Substitutions in a nanobody designed against a DUF2577 domain-containing protein

Our target was a DUF2577 domain-containing protein from unclassified Lachnospiraceae.

The target sequence: MKKKILDLMKTEFLKNLSLADLELLEGEEGEIKKRDANGIETGDIEHFAKILVEVKKGNGALSRLQIPVKIPNGKLKFKSEEIENGTQSYLVYFKDLEISFIDSKGNAYFRAKDYEIEEDKNDDFK

The starting nanobody, numbered sequentially along its chain: DVQLQASGGGSVQAGGSLRLSCVASQNITKNSLLGWYRQVPGSQRERVALIFDDVSDYAGSVEGRFTISRDNAKNSIYLQMNNLKPEDSAVYYCRAFLDKFYWGQGTQVTVSS

The predicted pose of the binder on its target:
Amino acid sequence: MKKKILDLMKTEFLKNLSLADLELLEGEEGEIKKRDANGIETGDIEHFAKILVEVKKGNGALSRLQIPVKIPNGKLKFKSEEIENGTQSYLVYFKDLEISFIDSKGNAYFRAKDYEIEEDKNDDFK
Amino acid sequence: DVQLQASGGGSVQAGGSLRLSCVASQNITKNSLLGWYRQVPGSQRERVALIFDDVSDYAGSVEGRFTISRDNAKNSIYLQMNNLKPEDSAVYYCRAFLDKFYWGQGTQVTVSS
């Protein structure tokens, strides 16, 4: 079947990411103002979190790859100050990580249903 | 309120084998990240093995000797431990990422020389 190579590549990539140690780099919350079929704002707002992670060293070709992941209706589960000033290091685990689409330039856009964090007690990456 | 019940621990001579089992009270799927961890008194829990879908990863100290597996129809996670060494003695815990992380209560493995 002709369609299957890209799907297989996405599937295998996501499996390897799901097993990898992902270090939290930063996060932000945002909102999207919803619009109707005529492009008019409805007054509804969709909230999301966007989490940037980096694949830790020791993961082969994936090592140090930085991946932004959108969490629809998500919230930050950490204080950004702790990450920015280096007082905390976290590993991130995504629930139902997927590739939403790949644009014409080959950039992949990631989404997950939710995420969890844990303190990274063996963080020698920095 | 998800329960993970680990069993199969016991005492064994060095070079022996044990198979640990862990049964989840909620369905596990191919998208569940599952693992086994171990802890000796006075140390933090360390990761032993992970499985996601059909892909697994192991700590270097157990690679080639331990095999993680799963049976989604039985909501079960397994750890086959071969060629056991005294340094493998620990309490072993299963862990599952379903809607969030859950821990099992642990099962003791004791390997005597």

All structures and binding outcomes here were predicted by computer, and none was measured.

In the first trial, the binder's Asp54, in CDR2, went to Asn, and predicted association was favored over the starting design. A salt bridge to the target's Lys15 became a hydrogen bond. Neighboring Asp53 already paired with that lysine, so a second negative charge may have been unnecessary. This became the parent sequence.

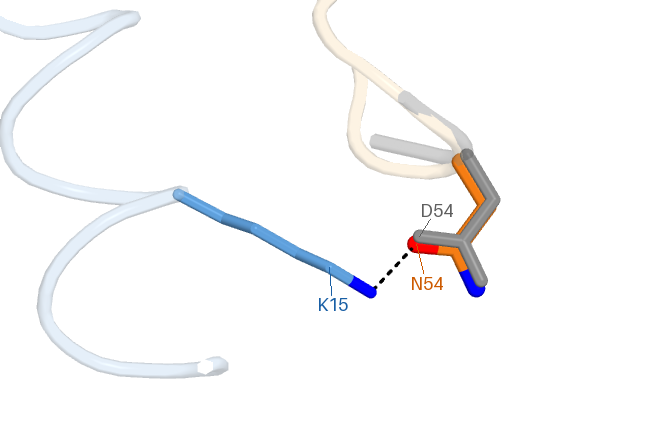
Asp54 to Asn beside Lys15, with the old side chain gray, the new one orange and the target's residues blue. These views use one predicted model apiece and draw its polar contacts as dashes; the description keeps to bonds found in a majority of the models.

Trial 2 combined Leu33 to Ile in CDR1 with Asp57 to Glu in CDR2, and was classed as strongly reducing predicted affinity. Leu33 had rested against the target's Tyr93, while Asp57 grazed its Leu19. The model could not place this variant reliably, so there were no new contacts to interpret.

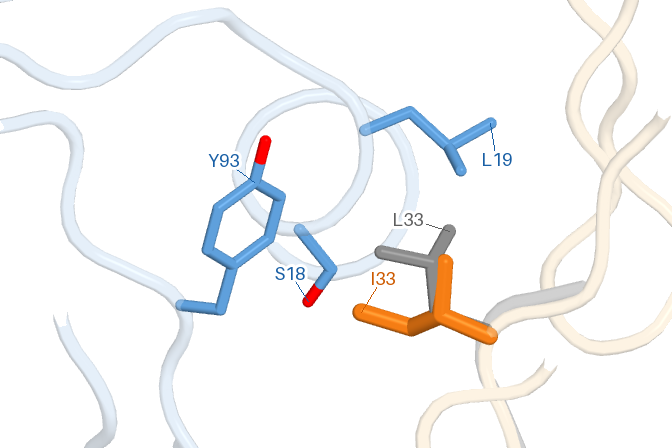
Leu33 to Ile, with the target's Ser18, Leu19 and Tyr93.

According to the model, trial 3, Phe97 to Leu with Phe101 to Ile, greatly decreased binding. Both CDR3 rings had lain against the target's Tyr93 and Glu116, with Phe97 also reaching Phe94 and Lys95. No dependable complex emerged, perhaps because smaller side chains covered those strands poorly.

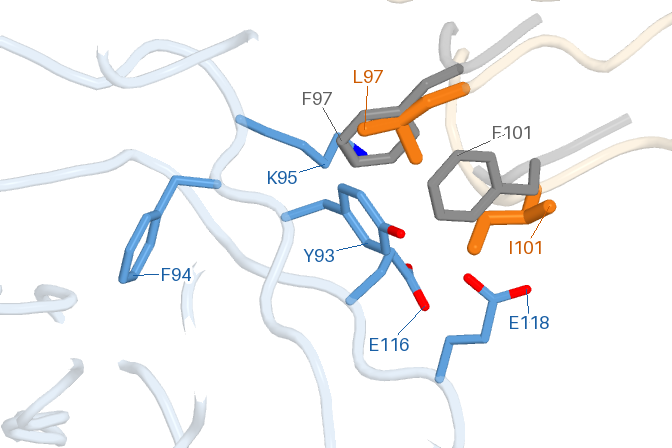
Phe97 to Leu and Phe101 to Ile, with the target's Tyr93, Phe94, Lys95, Glu116 and Glu118.

Trial 4 brought Phe52 to Leu, Val55 to Met and Phe97 to Trp, and predicted association was strongly disfavored. In CDR2, Leu52 lost the target's Ser18, while Met55 added its Glu12 and Asn16. Trp97 extended to the target's Tyr115. These mostly broader contacts did not explain the decline.

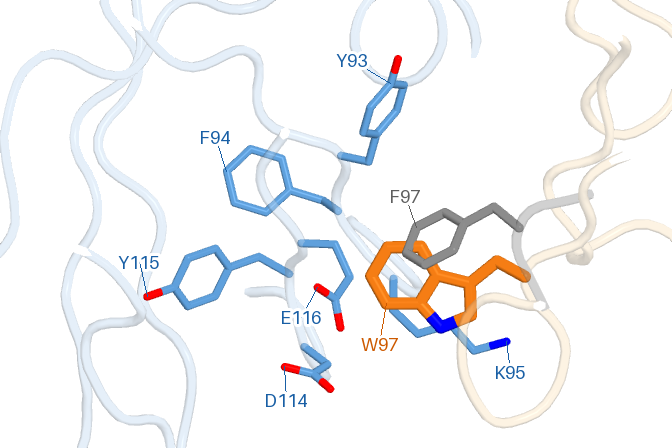
Phe97 to Trp, with the target's Tyr93 to Lys95 and Asp114 to Glu116.

Trial 5, Asn54 to Gly, Arg95 to His and Lys100 to Tyr, sharply lowered predicted affinity and left the binder's position uncertain. Glycine could not reproduce Asn54's hydrogen bond, and histidine, short and usually neutral, was an unlikely replacement in Arg95's salt bridge to the target's Glu118. Lys100 had only brushed the target's Glu116. Any of the three could have been responsible.

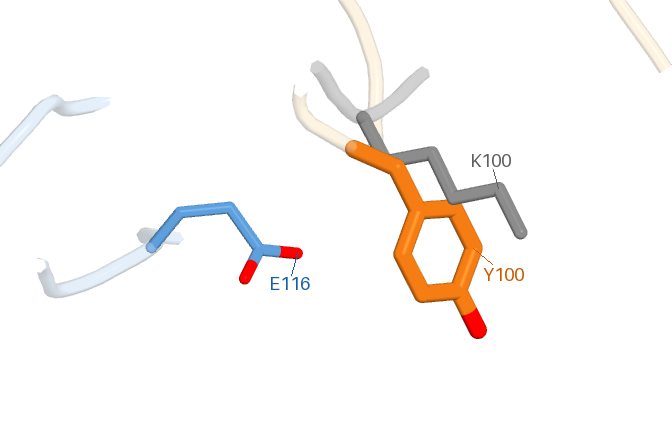
Lys100 to Tyr near the target's Glu116, with the variant laid onto the earlier design's pose.

In trial 6, Leu33 to Gly, Phe52 to Tyr and Ser56 to Thr greatly decreased modelled binding, again without a trustworthy structure. Glycine removed the side chain that met the target's Tyr93, and tyrosine added a hydroxyl to a ring lying against its Lys15, Ser18 and Leu19. The three effects could not be separated.

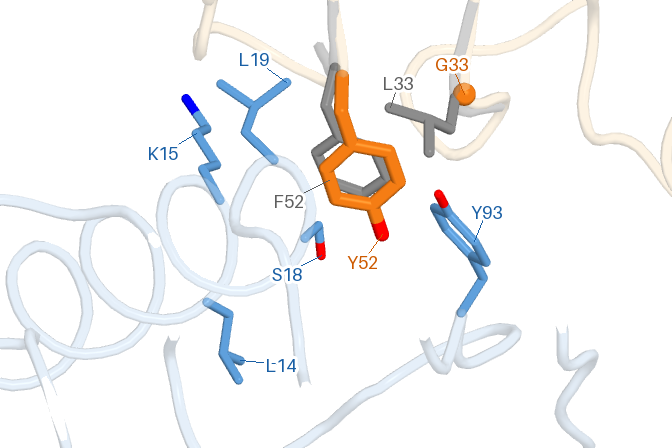
Phe52 to Tyr and Leu33 to Gly, laid onto the earlier design's pose, with the target's Leu14, Lys15, Ser18, Leu19 and Tyr93.

For the binder carrying only Ser56 to Val, trial 7, predicted association was strongly disfavored. Serine had scarcely reached the target's Leu19, yet the variant could not be placed with confidence. Valine, like the threonine just tried, branches close to the backbone, which may not have suited this part of CDR2.

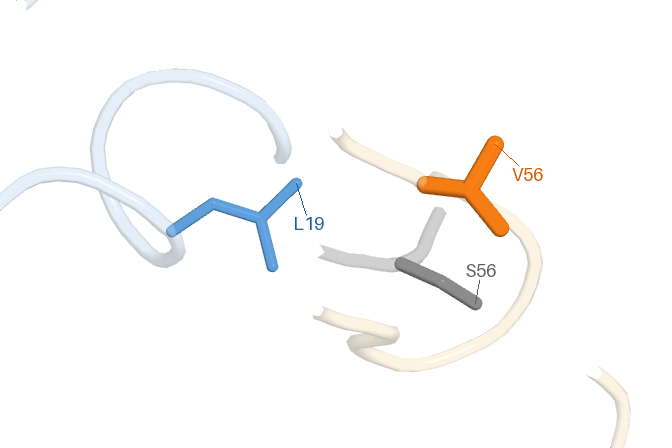
Ser56 to Val near the target's Leu19.

Trial 8, Leu50 to Val in CDR2, was classed as reducing predicted affinity. Valine actually packed against the target's Leu19, which leucine had only skimmed, so the contacts offered no explanation.

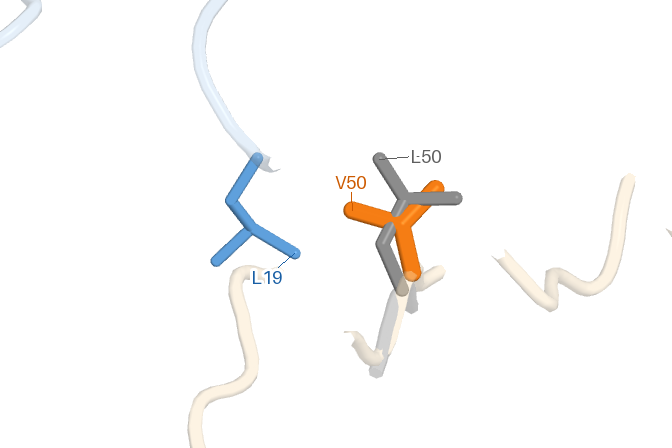
Leu50 to Val beside the target's Leu19.

According to the model, trial 9, Ile51 to Phe, greatly decreased binding and yielded no reliable complex. Ile51 had little contact with the target's Leu19. This position usually faces into a nanobody's fold, so a bulky ring may have disturbed the support for CDR2. After trials 2 through 9, the parent sequence still carried only Asn54.

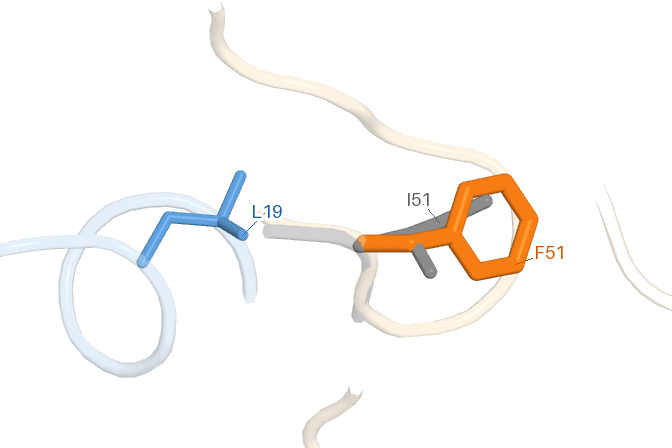
Ile51 to Phe near the target's Leu19.

Trial 10 combined Val55 to Tyr, Asp57 to Arg and Phe101 to Met, and predicted association was strongly favored over the parent sequence. Where aspartate had hardly engaged, Arg57 formed a salt bridge with the target's Asp21, hydrogen-bonded to the backbone of Leu19 and Phe125, and packed against both residues and Lys126. Arginine suits such a site, with a long stem for packing and a positive tip for oxygens.

Tyr55 left the target's Leu19 and hydrogen-bonded to its Glu12, while Met101 kept the target's Glu116 but lost Tyr93. The binder's framework joined in too, with Tyr37, Arg45 and Arg47 hydrogen-bonding to the target's Glu118, Lys121 and Tyr93, respectively. All three substitutions entered the parent sequence, their separate contributions unresolved.

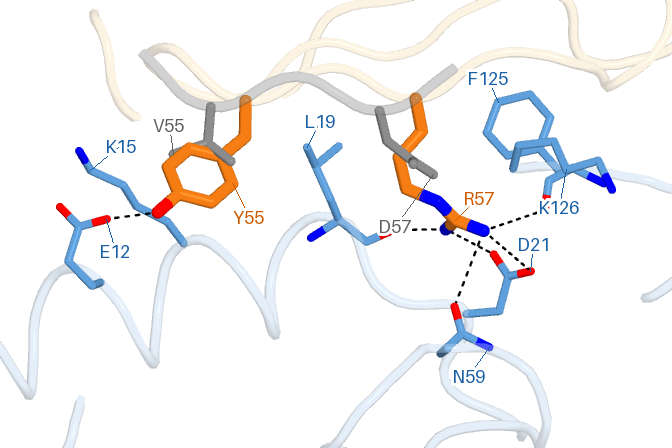
Asp57 to Arg and Val55 to Tyr, with the target's Glu12, Lys15, Leu19, Asp21, Asn59, Phe125 and Lys126.

Trial 11, Arg57 to Asn with Leu98 to Gln, sharply reduced predicted affinity, and no credible arrangement was found. Asparagine lacked arginine's reach and charge. Leu98, in CDR3, had bonded to the target's Lys95 through the backbone, which made position 57 the likelier cause, though this pair could not establish that.

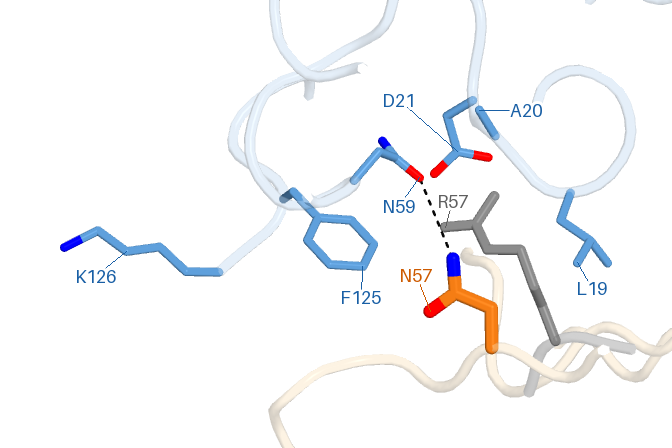
Arg57 to Asn, with the target's Leu19, Ala20, Asp21, Asn59, Phe125 and Lys126.

In trial 12, Leu33 to Phe with Asn54 to His decreased modelled binding. Phe33 kept the target's Tyr93 and added Ser18, but His54 made no lasting contact. The binder's Phe52 and Asp53 stopped packing on the target's Lys15, and Tyr55 lost its bond to Glu12 while gaining Leu19. A looser hold on that helix may have outweighed the gains.

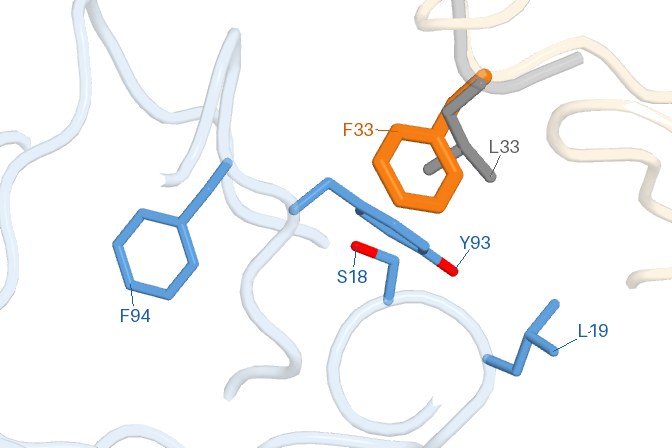
Leu33 to Phe, with the target's Ser18, Leu19, Tyr93 and Phe94.

For the binder carrying Arg57 to Ser, trial 13, predicted association was strongly disfavored, and the complex was too uncertain to inspect. Here position 57 changed alone, so we could say that this parent sequence depended on its arginine. Serine presumably could not span the target's Leu19, Asp21 and Phe125.

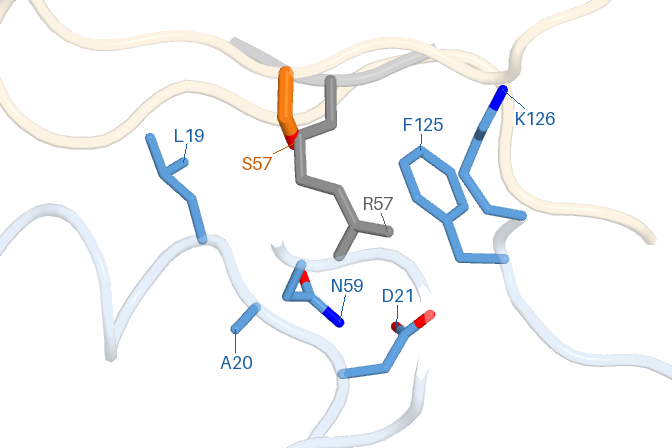
Arg57 to Ser, with the target's Leu19, Ala20, Asp21, Asn59, Phe125 and Lys126.

Trial 14, Tyr55 to Val, was classed as roughly neutral for predicted affinity. Valine gave up the target's Glu12 and Asn16, kept Lys15 and regained Leu19. Either arrangement seemed to serve, suggesting that trial 10 owed little to the tyrosine. The parent sequence kept Tyr55.

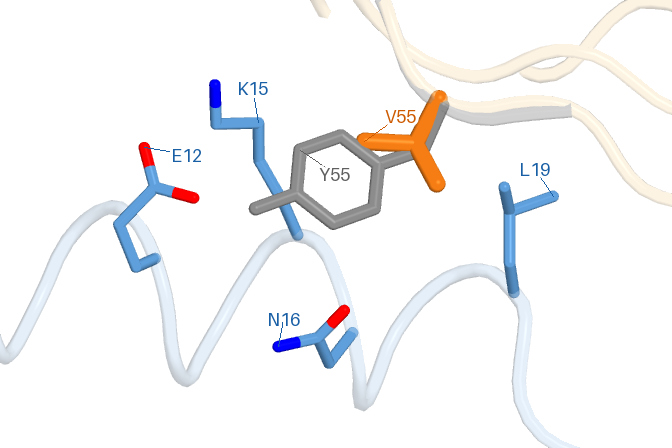
Tyr55 to Val, with the target's Glu12, Lys15, Asn16 and Leu19.

According to the model, trial 15, Leu50 to Asn with Asp53 to Phe, decreased binding. Leu50 had by now settled against the target's Tyr93 and Phe125, and polar asparagine retained only Phe125. Phe53 touched the target's Lys15 but could form no salt bridge, and Asn54 lost its bond there. A new hydrogen bond from the binder's Asn31 to the target's Asp96 apparently did not compensate.

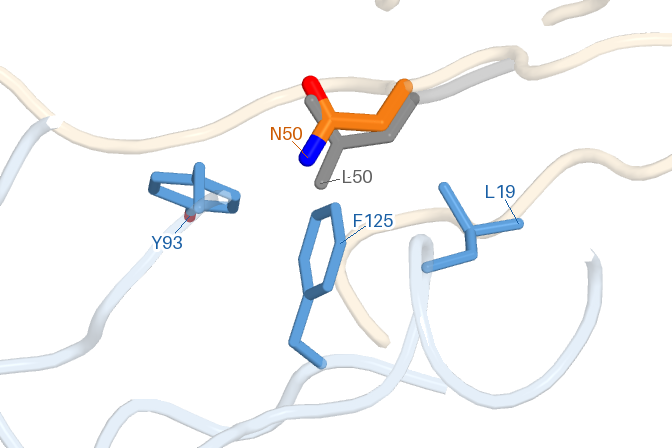
Leu50 to Asn, with the target's Leu19, Tyr93 and Phe125.

Trial 16 brought Leu33 to Ile, Asp53 to Arg and Tyr58 to Trp, and predicted association was disfavored. Ile33 still met the target's Tyr93. Trp58, in CDR2, kept a backbone hydrogen bond to the target's Lys126 and packed against it, while the binder's Glu63 lost that contact. Arg53 replaced the salt bridge to the target's Lys15 with a like charge, a plausible cost that was not tested alone.

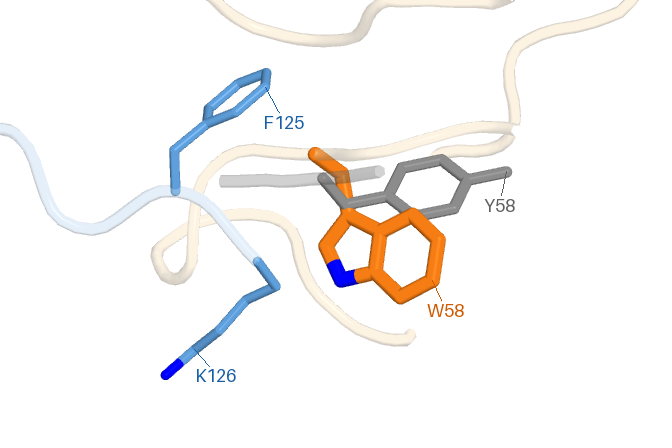
Tyr58 to Trp, with the target's Phe125 and Lys126.

Trial 17, Ser32 to Gly in CDR1, lowered predicted affinity. Serine had only grazed the target's Lys95, but the binder's Tyr37, Arg47 and Asn54 all lost hydrogen bonds to the target. Glycine's flexibility may have shifted how the whole binder sat. Nothing from trials 11 through 17 was carried forward.

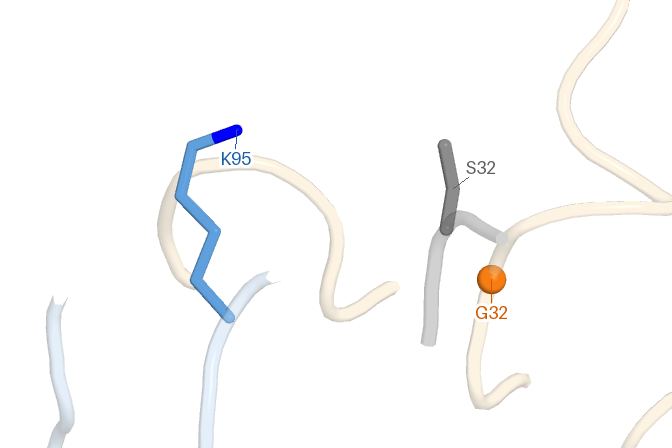
Ser32 to Gly near the target's Lys95.

In trial 18, Ile51 to Leu with Phe52 to Leu increased modelled binding. Leu51 remained marginal to the interface, and Leu52 kept the target's Lys15 while releasing Ser18 and Leu19. The binder's Asn31 replaced Asn54 in hydrogen-bonding to Lys15, and Phe97 and Met101 gained the target's Asp114 and Tyr93, respectively. The benefit may therefore have come from a resettling of the loops. Leu52 had also appeared in the unfavorable trial 4, so its company seemed to matter. Both leucines joined the parent sequence.

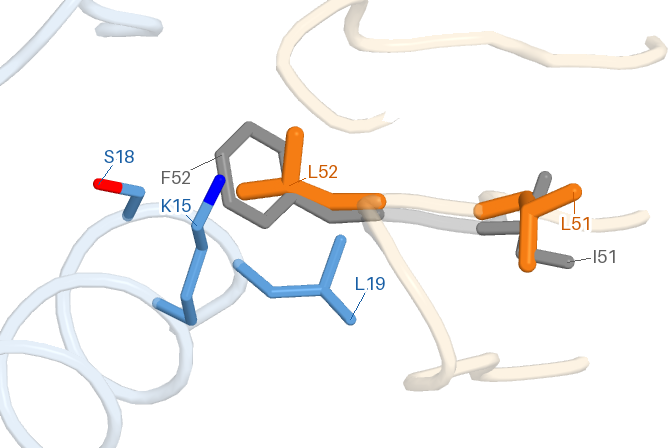
Phe52 to Leu and Ile51 to Leu, with the target's Lys15, Ser18 and Leu19.

For the binder carrying Phe97 to Asn, trial 19, predicted association was disfavored. The ring had spread across the target's Phe94, Lys95, Asp114, Tyr115 and Glu116, whereas asparagine just brushed Lys95. Met101 also lost the target's Tyr93. A small polar group probably left this surface poorly covered, and Phe97 stayed.

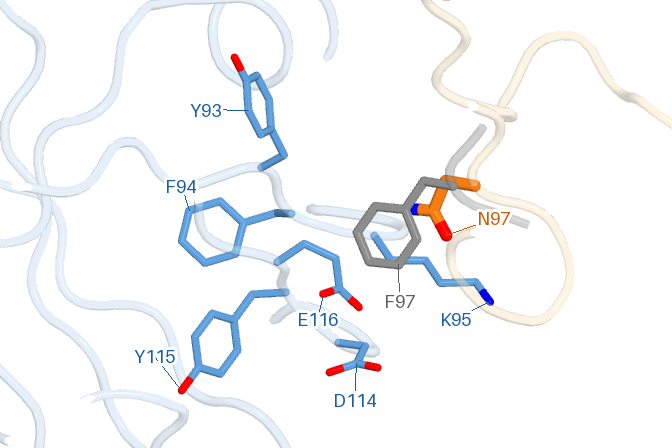
Phe97 to Asn, with the target's Tyr93 to Lys95 and Asp114 to Glu116.

The best design overall was thus the one from trial 18, carrying Leu51, Leu52, Asn54, Tyr55, Arg57 and Met101. Its interface was modelled with confidence, and its predicted binding was far better than at the start.

Its sequence: DVQLQASGGGSVQAGGSLRLSCVASQNITKNSLLGWYRQVPGSQRERVALLLDNYSRYAGSVEGRFTISRDNAKNSIYLQMNNLKPEDSAVYYCRAFLDKMYWGQGTQVTVSS

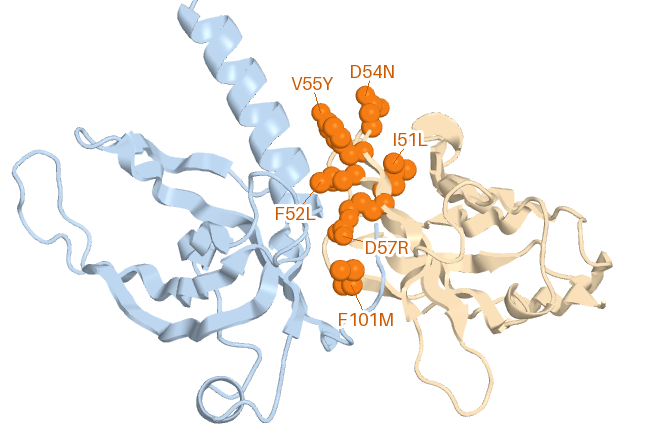
The final complex, with the target pale blue, the binder pale orange and side chains that differ from the start as orange spheres.

So what did this target want? The predictions favored a long, positive arginine at binder position 57, joining the target's Leu19, Asp21 and tail. They favored phenylalanine at 97 across the target's strands, and designs that kept leucines at 33 and 50 against its Tyr93. The binder's Arg95 and Tyr37 met the target's Glu118, and Arg47 paired with its Asp21 and Asp123, though none of these was varied alone. Around the target's Lys15, the favored binder had Asp53, a neutral amide at 54 and leucine at 52, the last introduced together with Leu51. Position 55 accepted either tyrosine or valine.

The predictions argued against small polar residues at 57 or 97, valine at 50 or 56, phenylalanine at 51 and glycine at 32. Several of those positions hardly touched the target when changed, and extra contacts alone were no guarantee of better predicted binding.